The target is a DUF423 domain-containing protein from Fungi incertae sedis: MPSNVLLKAAAILGGTSIGLCSYGSHSIKNIQGITERQIESWSTASKYQQFGALSLLCLYSISKTSAIKPKRISLSATLIFSGTLMFSGSIYLLVLNKDRFKFLGPVTPIGGLAMMAGWFALLF

The starting binder is an antibody Fv, made of a VH and a VL chain: VH: EVQLVQSGAEVKKPGSSVKVSCKASGYTFIVYMLSWVRQAPGQGLEWMGVIYSLLAQINYAQKFQGRVTITADESTSTAYMELSSLRSEDTAVYYCARNEGHNGETLDYWGQGTLVTVSS VL: NFMLTQPHSVSESPGKTVTISCTRSSGSIKEIAVQWYQQRPGSAPTTVIYEYYKRASGVPDRFSGSIDSSSNSASLTISGLKTEDEADYYCQSEGDIRYTLVFGGGTKLTVL

A model of the two together, with the target as the first chain:
């Protein structure tokens, strides 16, 4: 993941996560049949998107030093970015329209594993 | 087509164990949870536990904790439920069922059931 | 942990309407979605309603689901009763612990 894309990705994820968090606190309750557990899942998804965005921003800052090889930063950033989209994005879609997006059910845990792998990639 | 095919009926003596199999086909086994549910004669449905192979996670109902063991063989797409220290009140039909939904909240496909009879 | 309580049996004449209740003992009925299963004698259960009110594929429009927050319950309503609707009906939700399930005690529907 190139360094200039990394900063833009962090900014977009960070900014949109705040908007999604605000929706989850108010307007989401208007969805027919919405459960309290679904509202909680939305909140978790937006908070993990914030975490992913900050992680990418930190990786961008580290990429401007010689502390870590560029290939390890690129691997970690790719896994965290894709994992965050899979984890949080699948939850948002499943809460908004479960019937259309139920095929995304398994994507959520796979996204979580990808985020985890992205963090552990910094050890190698 | 999703199918869950269970092993045949068994007759067991009190104090023994039974192991029921459930072979899944028509879907990717590890990405869906699989639950075990039993039904004693004339009684309701009773959830026993679940296996989620993707996350290597197994949960049991408190009533069966310590007596039930749920396992899976991913290479054969087969789940197993073993119930130990059998009693006469364990006589029931045992079902496997696939969990569906983000949190596995729905059971969308059921096996045919396996009658386990415990008698002295 | 909470319980889901159903009436033991209900009966009604063909063509009439029946409602089966599912009352949650603690916590809000709105916390976790409720499913409904039909079980005919000698057969495995099948899903008829999921997520409170959504009909499973192939389920006729005369099956409907609803909730009532004031009584803390979900309901299955079957209108235009047919003799083939005679079965046991179970409500179900997720439990307090993630990936666990809770079943109601079941309701025997008799169509006479």
């Amino acid at each position: 993941m190139p360094s200039n894309v990394l900063l833009k990705a962090a900014a977009i994820l960070g900014g949109t996560s705040i908007g999604l968090c605000s929706y989850g606190s108010h307007s989401i309750k208007n969805i027919q049949g919405i459960t309290e557990r679904q509202i909680e899942s939305w909140s978790t998804a937006s908070k993990y998107q914030q975490f992913g965005a900050l992680s990418l921003l930190c990786l961008y800052s580290i990429s401007k030093t010689s502390a870590i090889k560029p290939k390890r930063i690129s691997l970690s950033a790719t896994l965290i970015f894709s994992g965050t989209l899979m984890f949080s994005g699948s939850i948002y879609l499943l809460v908004l329209n479960k019937d259309r997006f139920k095929f995304l059910g398994p994507v959520t845990p796979i996204g979580g594993l990808a985020m985890m792998a992205g963090w552990f990639a910094l050890l190698f | 087509e999703v199918q869950l095919v269970q092993s045949g009926a068994e007759v067991k003596k009190p104090g023994s164990s039974v192991k029921v199999s459930c072979k899944a086909s028509g879907y990717t086994f590890i990405v869906y949870m699989l639950s075990w549910v039993r039904q004693a004669p004339g009684q309701g449905l009773e959830w026993m536990g679940v296996i989620y192979s993707l996350l290597a996670q197994i949960n049991y109902a408190q009533k069966f904790q310590g007596r039930v063991t749920i396992t899976a063989d991913e290479s054969t797409s087969t789940a197993y439920m073993e119930l130990s220290s059998l009693r006469s009140e364990d006589t029931a039909v045992y079902y496997c069922a696939r969990n569906e939904g983000h949190n596995g909240e729905t059971l969308d496909y059921w096996g045919q059931g396996t009658l386990v009879t415990v008698s002295s | 942990n909470f319980m889901l309580t159903q009436p033991h049996s209900v009966s009604e004449s063909p063509g009439k309407t029946v409602t089966i209740s599912c009352t949650r003992s603690s916590g809000s009925i709105k916390e976790i979605a409720v499913q409904w299963y039909q079980q005919r004698p000698g057969s495995a259960p099948t899903t008829v309603i999921y997520e409170y009110y959504k009909r499973a594929s192939g389920v006729p429009d005369r099956f409907s689901g609803s909730i009532d927050s004031s009584s803390n319950s979900a309901s299955l309503t079957i209108s235009g009763l047919k003799t083939e609707d005679e079965a046991d009906y179970y409500c179900q939700s997720e439990g307090d612990i993630r990936y666990t399930l809770v079943f109601g005690g079941g309701t025997k529907l008799t169509v006479l």

The site has two parts. One is the target's Q32–T35 loop with the helical residues E36, R37 and E40, which VL faces. The other is a helical surface where charged K98, D99 and K102 lie alongside L94, G105, P106, P109 and I110, and both chains reach it.

Numbering runs sequentially along each chain, and binder residues are marked VH or VL. All structures and binding outcomes here are predictions from modeled interfaces, not measurements. Each candidate makes one substitution in the baseline, the best design so far.

## Candidate 1: VH H102G

Would VH H102G, in CDR-H3, be worth keeping? Yes, predicted binding improves greatly. The histidine rests against target L94 and T108, whereas glycine only grazes L94, K102 and G105.

The gains appear nearby. VH E100 replaces VH E105 as the salt-bridge partner of target K98, and VH N103 forms a hydrogen bond to the same lysine. Having no side chain, glycine may give the loop the room or flexibility to settle around K98. This candidate becomes the baseline.

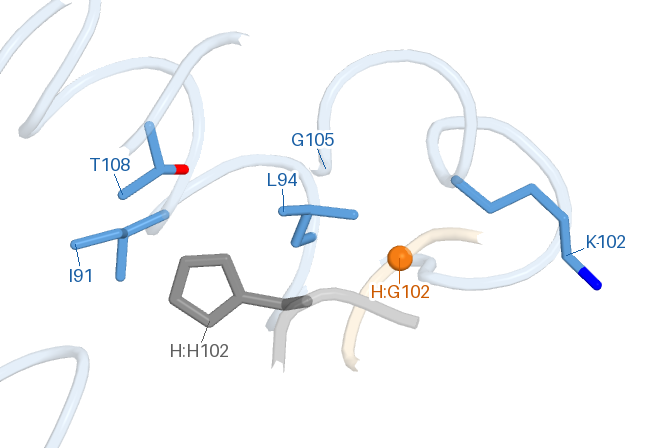
VH H102G, with the old side chain in gray, the new residue in orange, and target I91, L94, K102, G105 and T108 in blue. Here and below, any dashes link polar atoms that lie close in one sampled model; only those that persist from model to model count as bonds in the text.

## Candidate 2: VH N103E

How would binding shift if CDR-H3 took on VH N103E? It is predicted to weaken sharply. Asparagine lies against target K98 and hydrogen-bonds to it. Glutamate meets target P109 instead, and VH E100 also loses its salt bridge to K98. An acid might seem a natural partner for lysine, but this one may be too long to fit. The baseline stays.

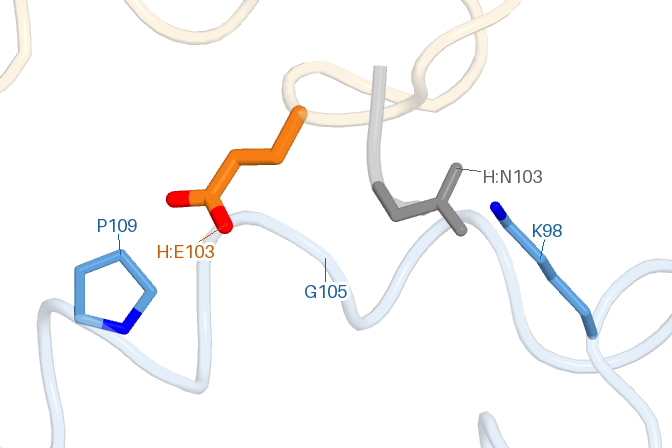
VH N103E with target K98, G105 and P109.

## Candidate 3: VL G95N

Is VL G95N, in CDR-L3, an upgrade? No, it is more of a sidegrade in the prediction. Both residues hydrogen-bond to target R37 through their backbone, which may be why the side chain matters little. VH E105 gains a salt bridge to R37 without clear benefit, so the baseline keeps glycine.

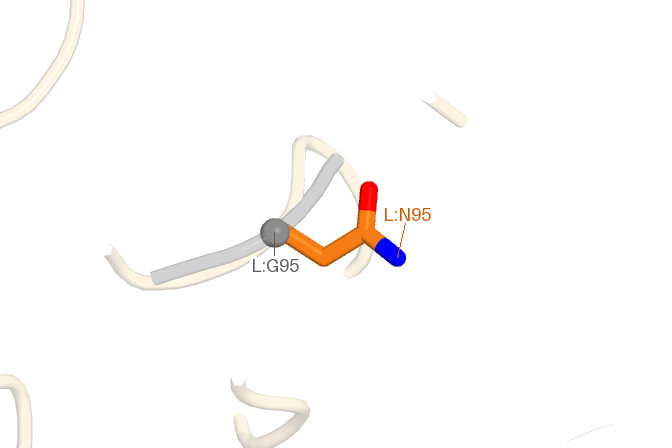
VL G95N, with no target residue near enough to be drawn.

## Candidate 4: VL Y53R

If VL Y53R were adopted in CDR-L2, would it be worth keeping? No, predicted binding declines steeply. Tyrosine brushes target Q32 and G33, while arginine brushes only Q32. Elsewhere, VL I32 loses contact with target R37, and VL R24 comes near that like charge. The small local change hardly explains so large a loss, though the disturbance around R37 may contribute. Tyrosine stays.

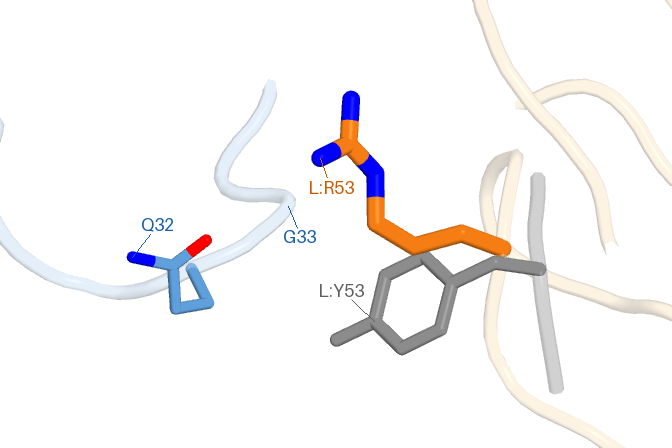
VL Y53R with target Q32 and G33.

## Candidate 5: VL E31Y

How would binding shift with VL E31Y in CDR-L1? It is expected to weaken greatly. Glutamate sits against target E36 and shares a backbone hydrogen bond with R37. Tyrosine spreads over target I34, T35 and E36, and its backbone bond goes to E36.

Its neighbors change too: VL K30 loses its backbone bond to E36, VL I32 leaves R37, and VL Y52 trades target T35 for G33. The ring seems to push the loop out of register with the target, and it is not kept.

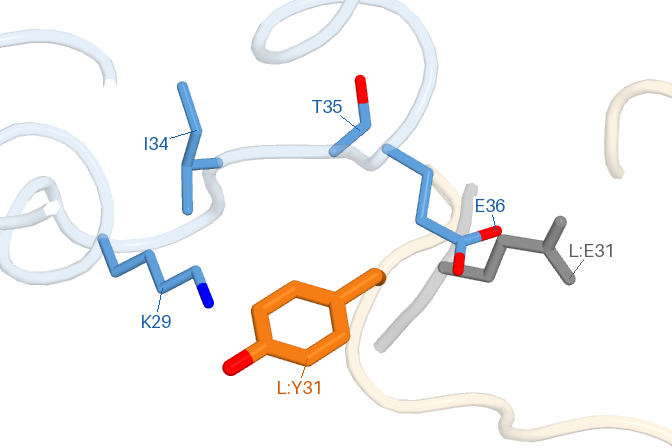
VL E31Y, with the old binder laid onto the new pose, beside target K29, I34, T35 and E36.

## Candidate 6: VH E100D

Is VH E100D, in CDR-H3, an upgrade? No, computed binding is about level. Glutamate forms salt bridges with target K98 and K102, and the shorter aspartate retains the one to K98. That suggests K98 is the more important partner. The baseline keeps glutamate.

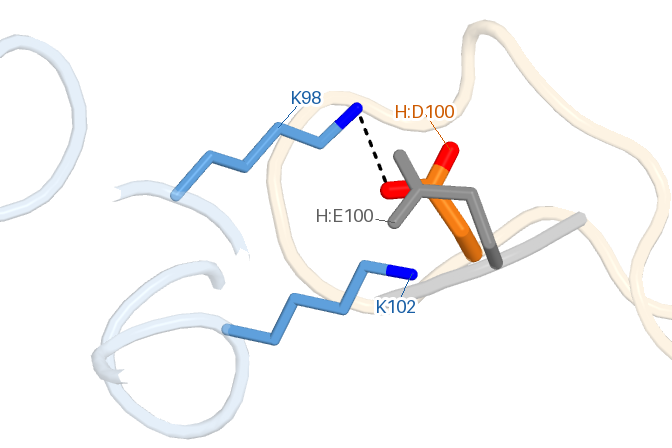
VH E100D with target K98 and K102.

## Candidate 7: VL E31R

Would VL E31R, in CDR-L1, be worth adopting? Yes, predicted binding improves. Arginine preserves the contact with target E36 and the backbone hydrogen bond to R37. It adds a backbone bond to E36 and salt bridges to target E36 and E40. A positive charge probably suits this acidic patch better than either glutamate or tyrosine. The baseline now carries VH H102G and VL E31R.

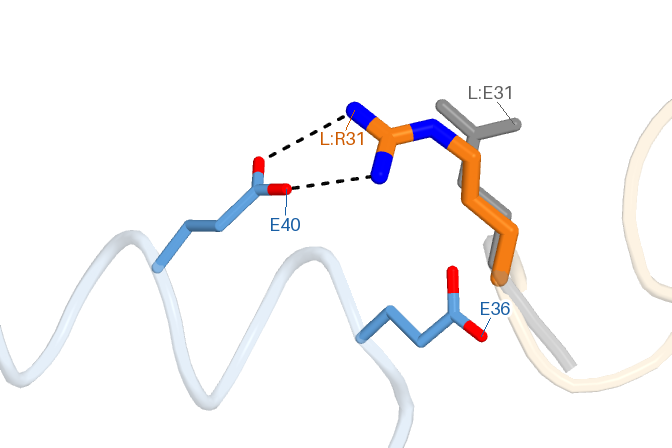
VL E31R with target E36 and E40.

## Candidate 8: VL Y52L

What would VL Y52L, in CDR-L2, do to binding? It is predicted to weaken it. Tyrosine lies across target G33 and T35, but leucine reaches only G33. VH N103 also loses its close fit against target K98, as does VL I32 against R37. A broad, flat ring likely covers the target loop better than a shorter, branched side chain. The baseline is unchanged.

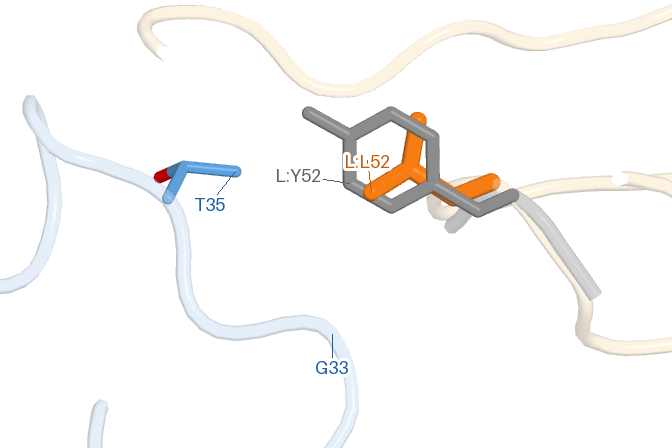
VL Y52L with target G33 and T35.

## Candidate 9: VL Y50G

Is the framework substitution VL Y50G an upgrade? No, it is a large predicted downgrade. Tyrosine presses against target D99 and hydrogen-bonds to it, while glycine makes no lasting contact with the target. VH N103 also stops resting against target K98. Although it belongs to the framework, this tyrosine appears to be a working part of the interface, and it stays.

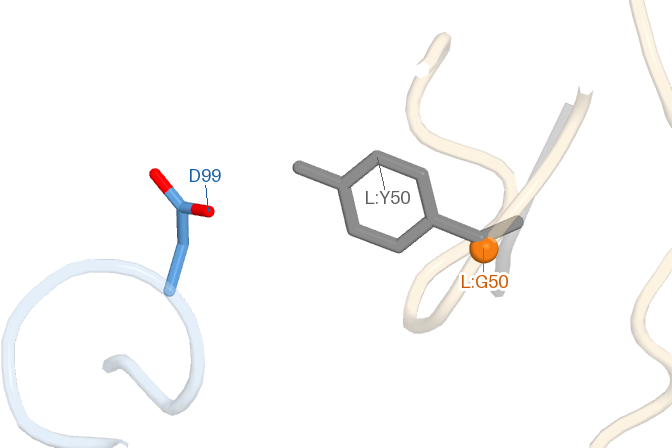
VL Y50G with target D99.

## Candidate 10: VH G102E

If CDR-H3 took on VH G102E, would it be worth keeping? No, modeled binding falls sharply. Glycine lightly touches target L94, K98, K102 and G105, whereas glutamate settles against nonpolar L94, a poor partner for a charge. VH E100 and VH N103 lose their hold on K98, and VH E105 pairs with it again. This resembles the starting arrangement, so the side chain may undo what glycine allows. The baseline stands.

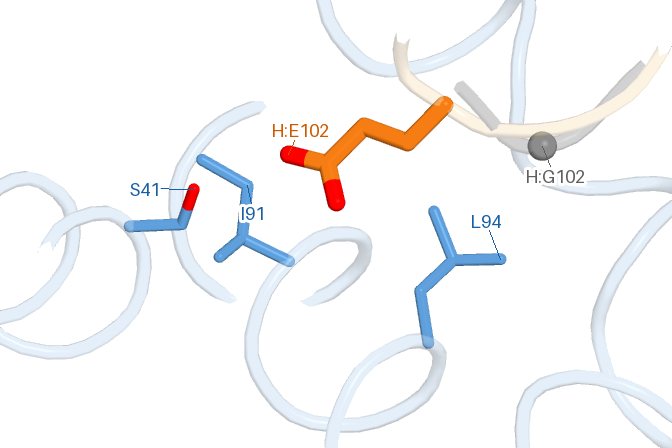
VH G102E, with the old binder laid onto the new pose, beside target S41, I91 and L94.

## Candidate 11: VL K30R

How would binding shift with VL K30R in CDR-L1? It is expected to stay much the same. Lysine and arginine make the same backbone-to-backbone hydrogen bond with target E36. Both that bond and the positive charge are preserved, which plausibly explains the tie. The baseline keeps lysine.

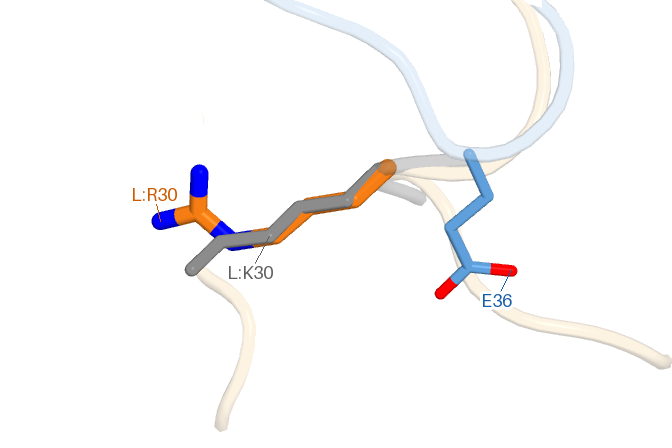
VL K30R with target E36.

## Candidate 12: VH G102L

Is VH G102L, in CDR-H3, an upgrade? No, the prediction is a major downgrade. In place of glycine's glancing contacts, leucine nestles against target I91 and T108, a reasonable setting for a nonpolar side chain. Yet VH N103 loses both its hydrogen bond and its close fit to target K98, while VH E105 again pairs with that lysine. Since leucine is uncharged, the trouble at this position is probably bulk or lost backbone freedom. Glycine stays.

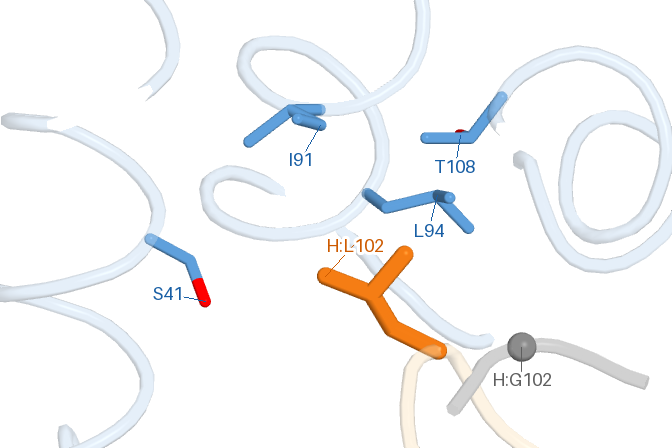
VH G102L, with the old binder laid onto the new pose, beside target S41, I91, L94 and T108.

## Candidate 13: VH N103D

Would VH N103D, in CDR-H3, be worth keeping? Not especially; predicted binding barely changes. Aspartate still lies against target K98, with a salt bridge in place of asparagine's hydrogen bond. It has glutamate's charge but asparagine's size, so the poor result for VH N103E likely comes from length. The baseline keeps asparagine.

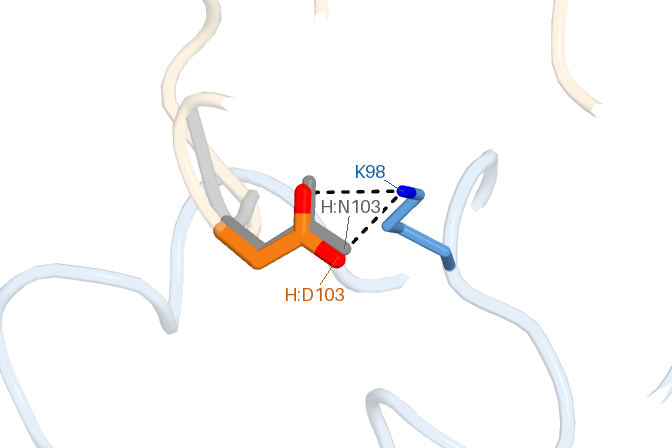
VH N103D with target K98.

## Candidate 14: VH E100W

How would binding respond to VH E100W in CDR-H3? It is predicted to weaken. Tryptophan leans on target K102 but gives up glutamate's salt bridge to K98, and VH N103 loses its hydrogen bond there. VH E105 picks up K98 and VL K54 draws against target D99, apparently without making up the difference. Since aspartate is tolerated, this position seems to favor a negative charge. Glutamate stays.

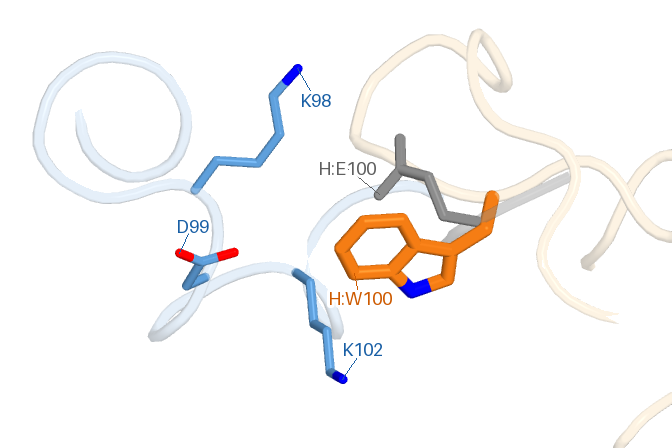
VH E100W with target K98, D99 and K102.

## Candidate 15: VH G102T

Is VH G102T, in CDR-H3, an upgrade? No, it is a steep downgrade in computed binding. Threonine sits more firmly on target L94 than glycine does, but VH E100 and VH N103 release target K98, and VH E105 takes over. Even this modest side chain seems to disrupt the loop's fit, as histidine, glutamate and leucine do. It is not carried forward.

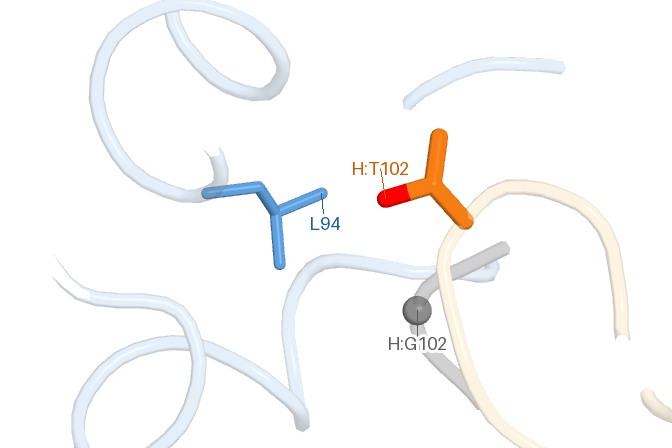
VH G102T, with the old binder laid onto the new pose, beside target L94.

## What the target wants from a binder

The best design overall is candidate 7, which carries VH H102G and VL E31R and is predicted to bind far better than the start: VH: EVQLVQSGAEVKKPGSSVKVSCKASGYTFIVYMLSWVRQAPGQGLEWMGVIYSLLAQINYAQKFQGRVTITADESTSTAYMELSSLRSEDTAVYYCARNEGGNGETLDYWGQGTLVTVSS VL: NFMLTQPHSVSESPGKTVTISCTRSSGSIKRIAVQWYQQRPGSAPTTVIYEYYKRASGVPDRFSGSIDSSSNSASLTISGLKTEDEADYYCQSEGDIRYTLVFGGGTKLTVL

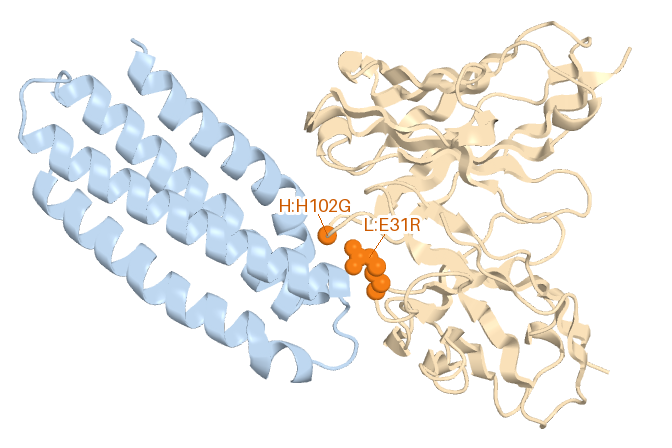
The whole final complex, with the target in pale blue, the binder in pale orange, and the substitutions VH H102G and VL E31R as orange spheres.

Around target K98, the predictions favor an acid at VH 100, a short polar residue such as asparagine or aspartate at VH 103, and glycine at VH 102. Next door, they favor tyrosine at VL 50 against target D99. Salt bridges from VL E51 to K98 and VL K54 to D99 complete this patch, while VH V31, VH L54 and VH L55 cover target P106 and P109, although these supporting positions are untested.

Along target Q32–E40, the predictions favor arginine at VL 31 facing E36 and E40, and tyrosines at VL 52 and VL 53 against the loop. VL 30 and VL 95 bond through their backbones and tolerate the substitutions tried. VL I32 and VL E94, also untested, engage target R37.

The predictions disfavor every side chain tried at VH 102, the longer acid at VH 103, an aromatic ring at VH 100 or VL 31, and the replacements tried for the VL tyrosines. Several of these make new contacts of their own while their neighbors lose theirs, so judge a substitution by its effect on the whole interface, especially around target K98 and R37.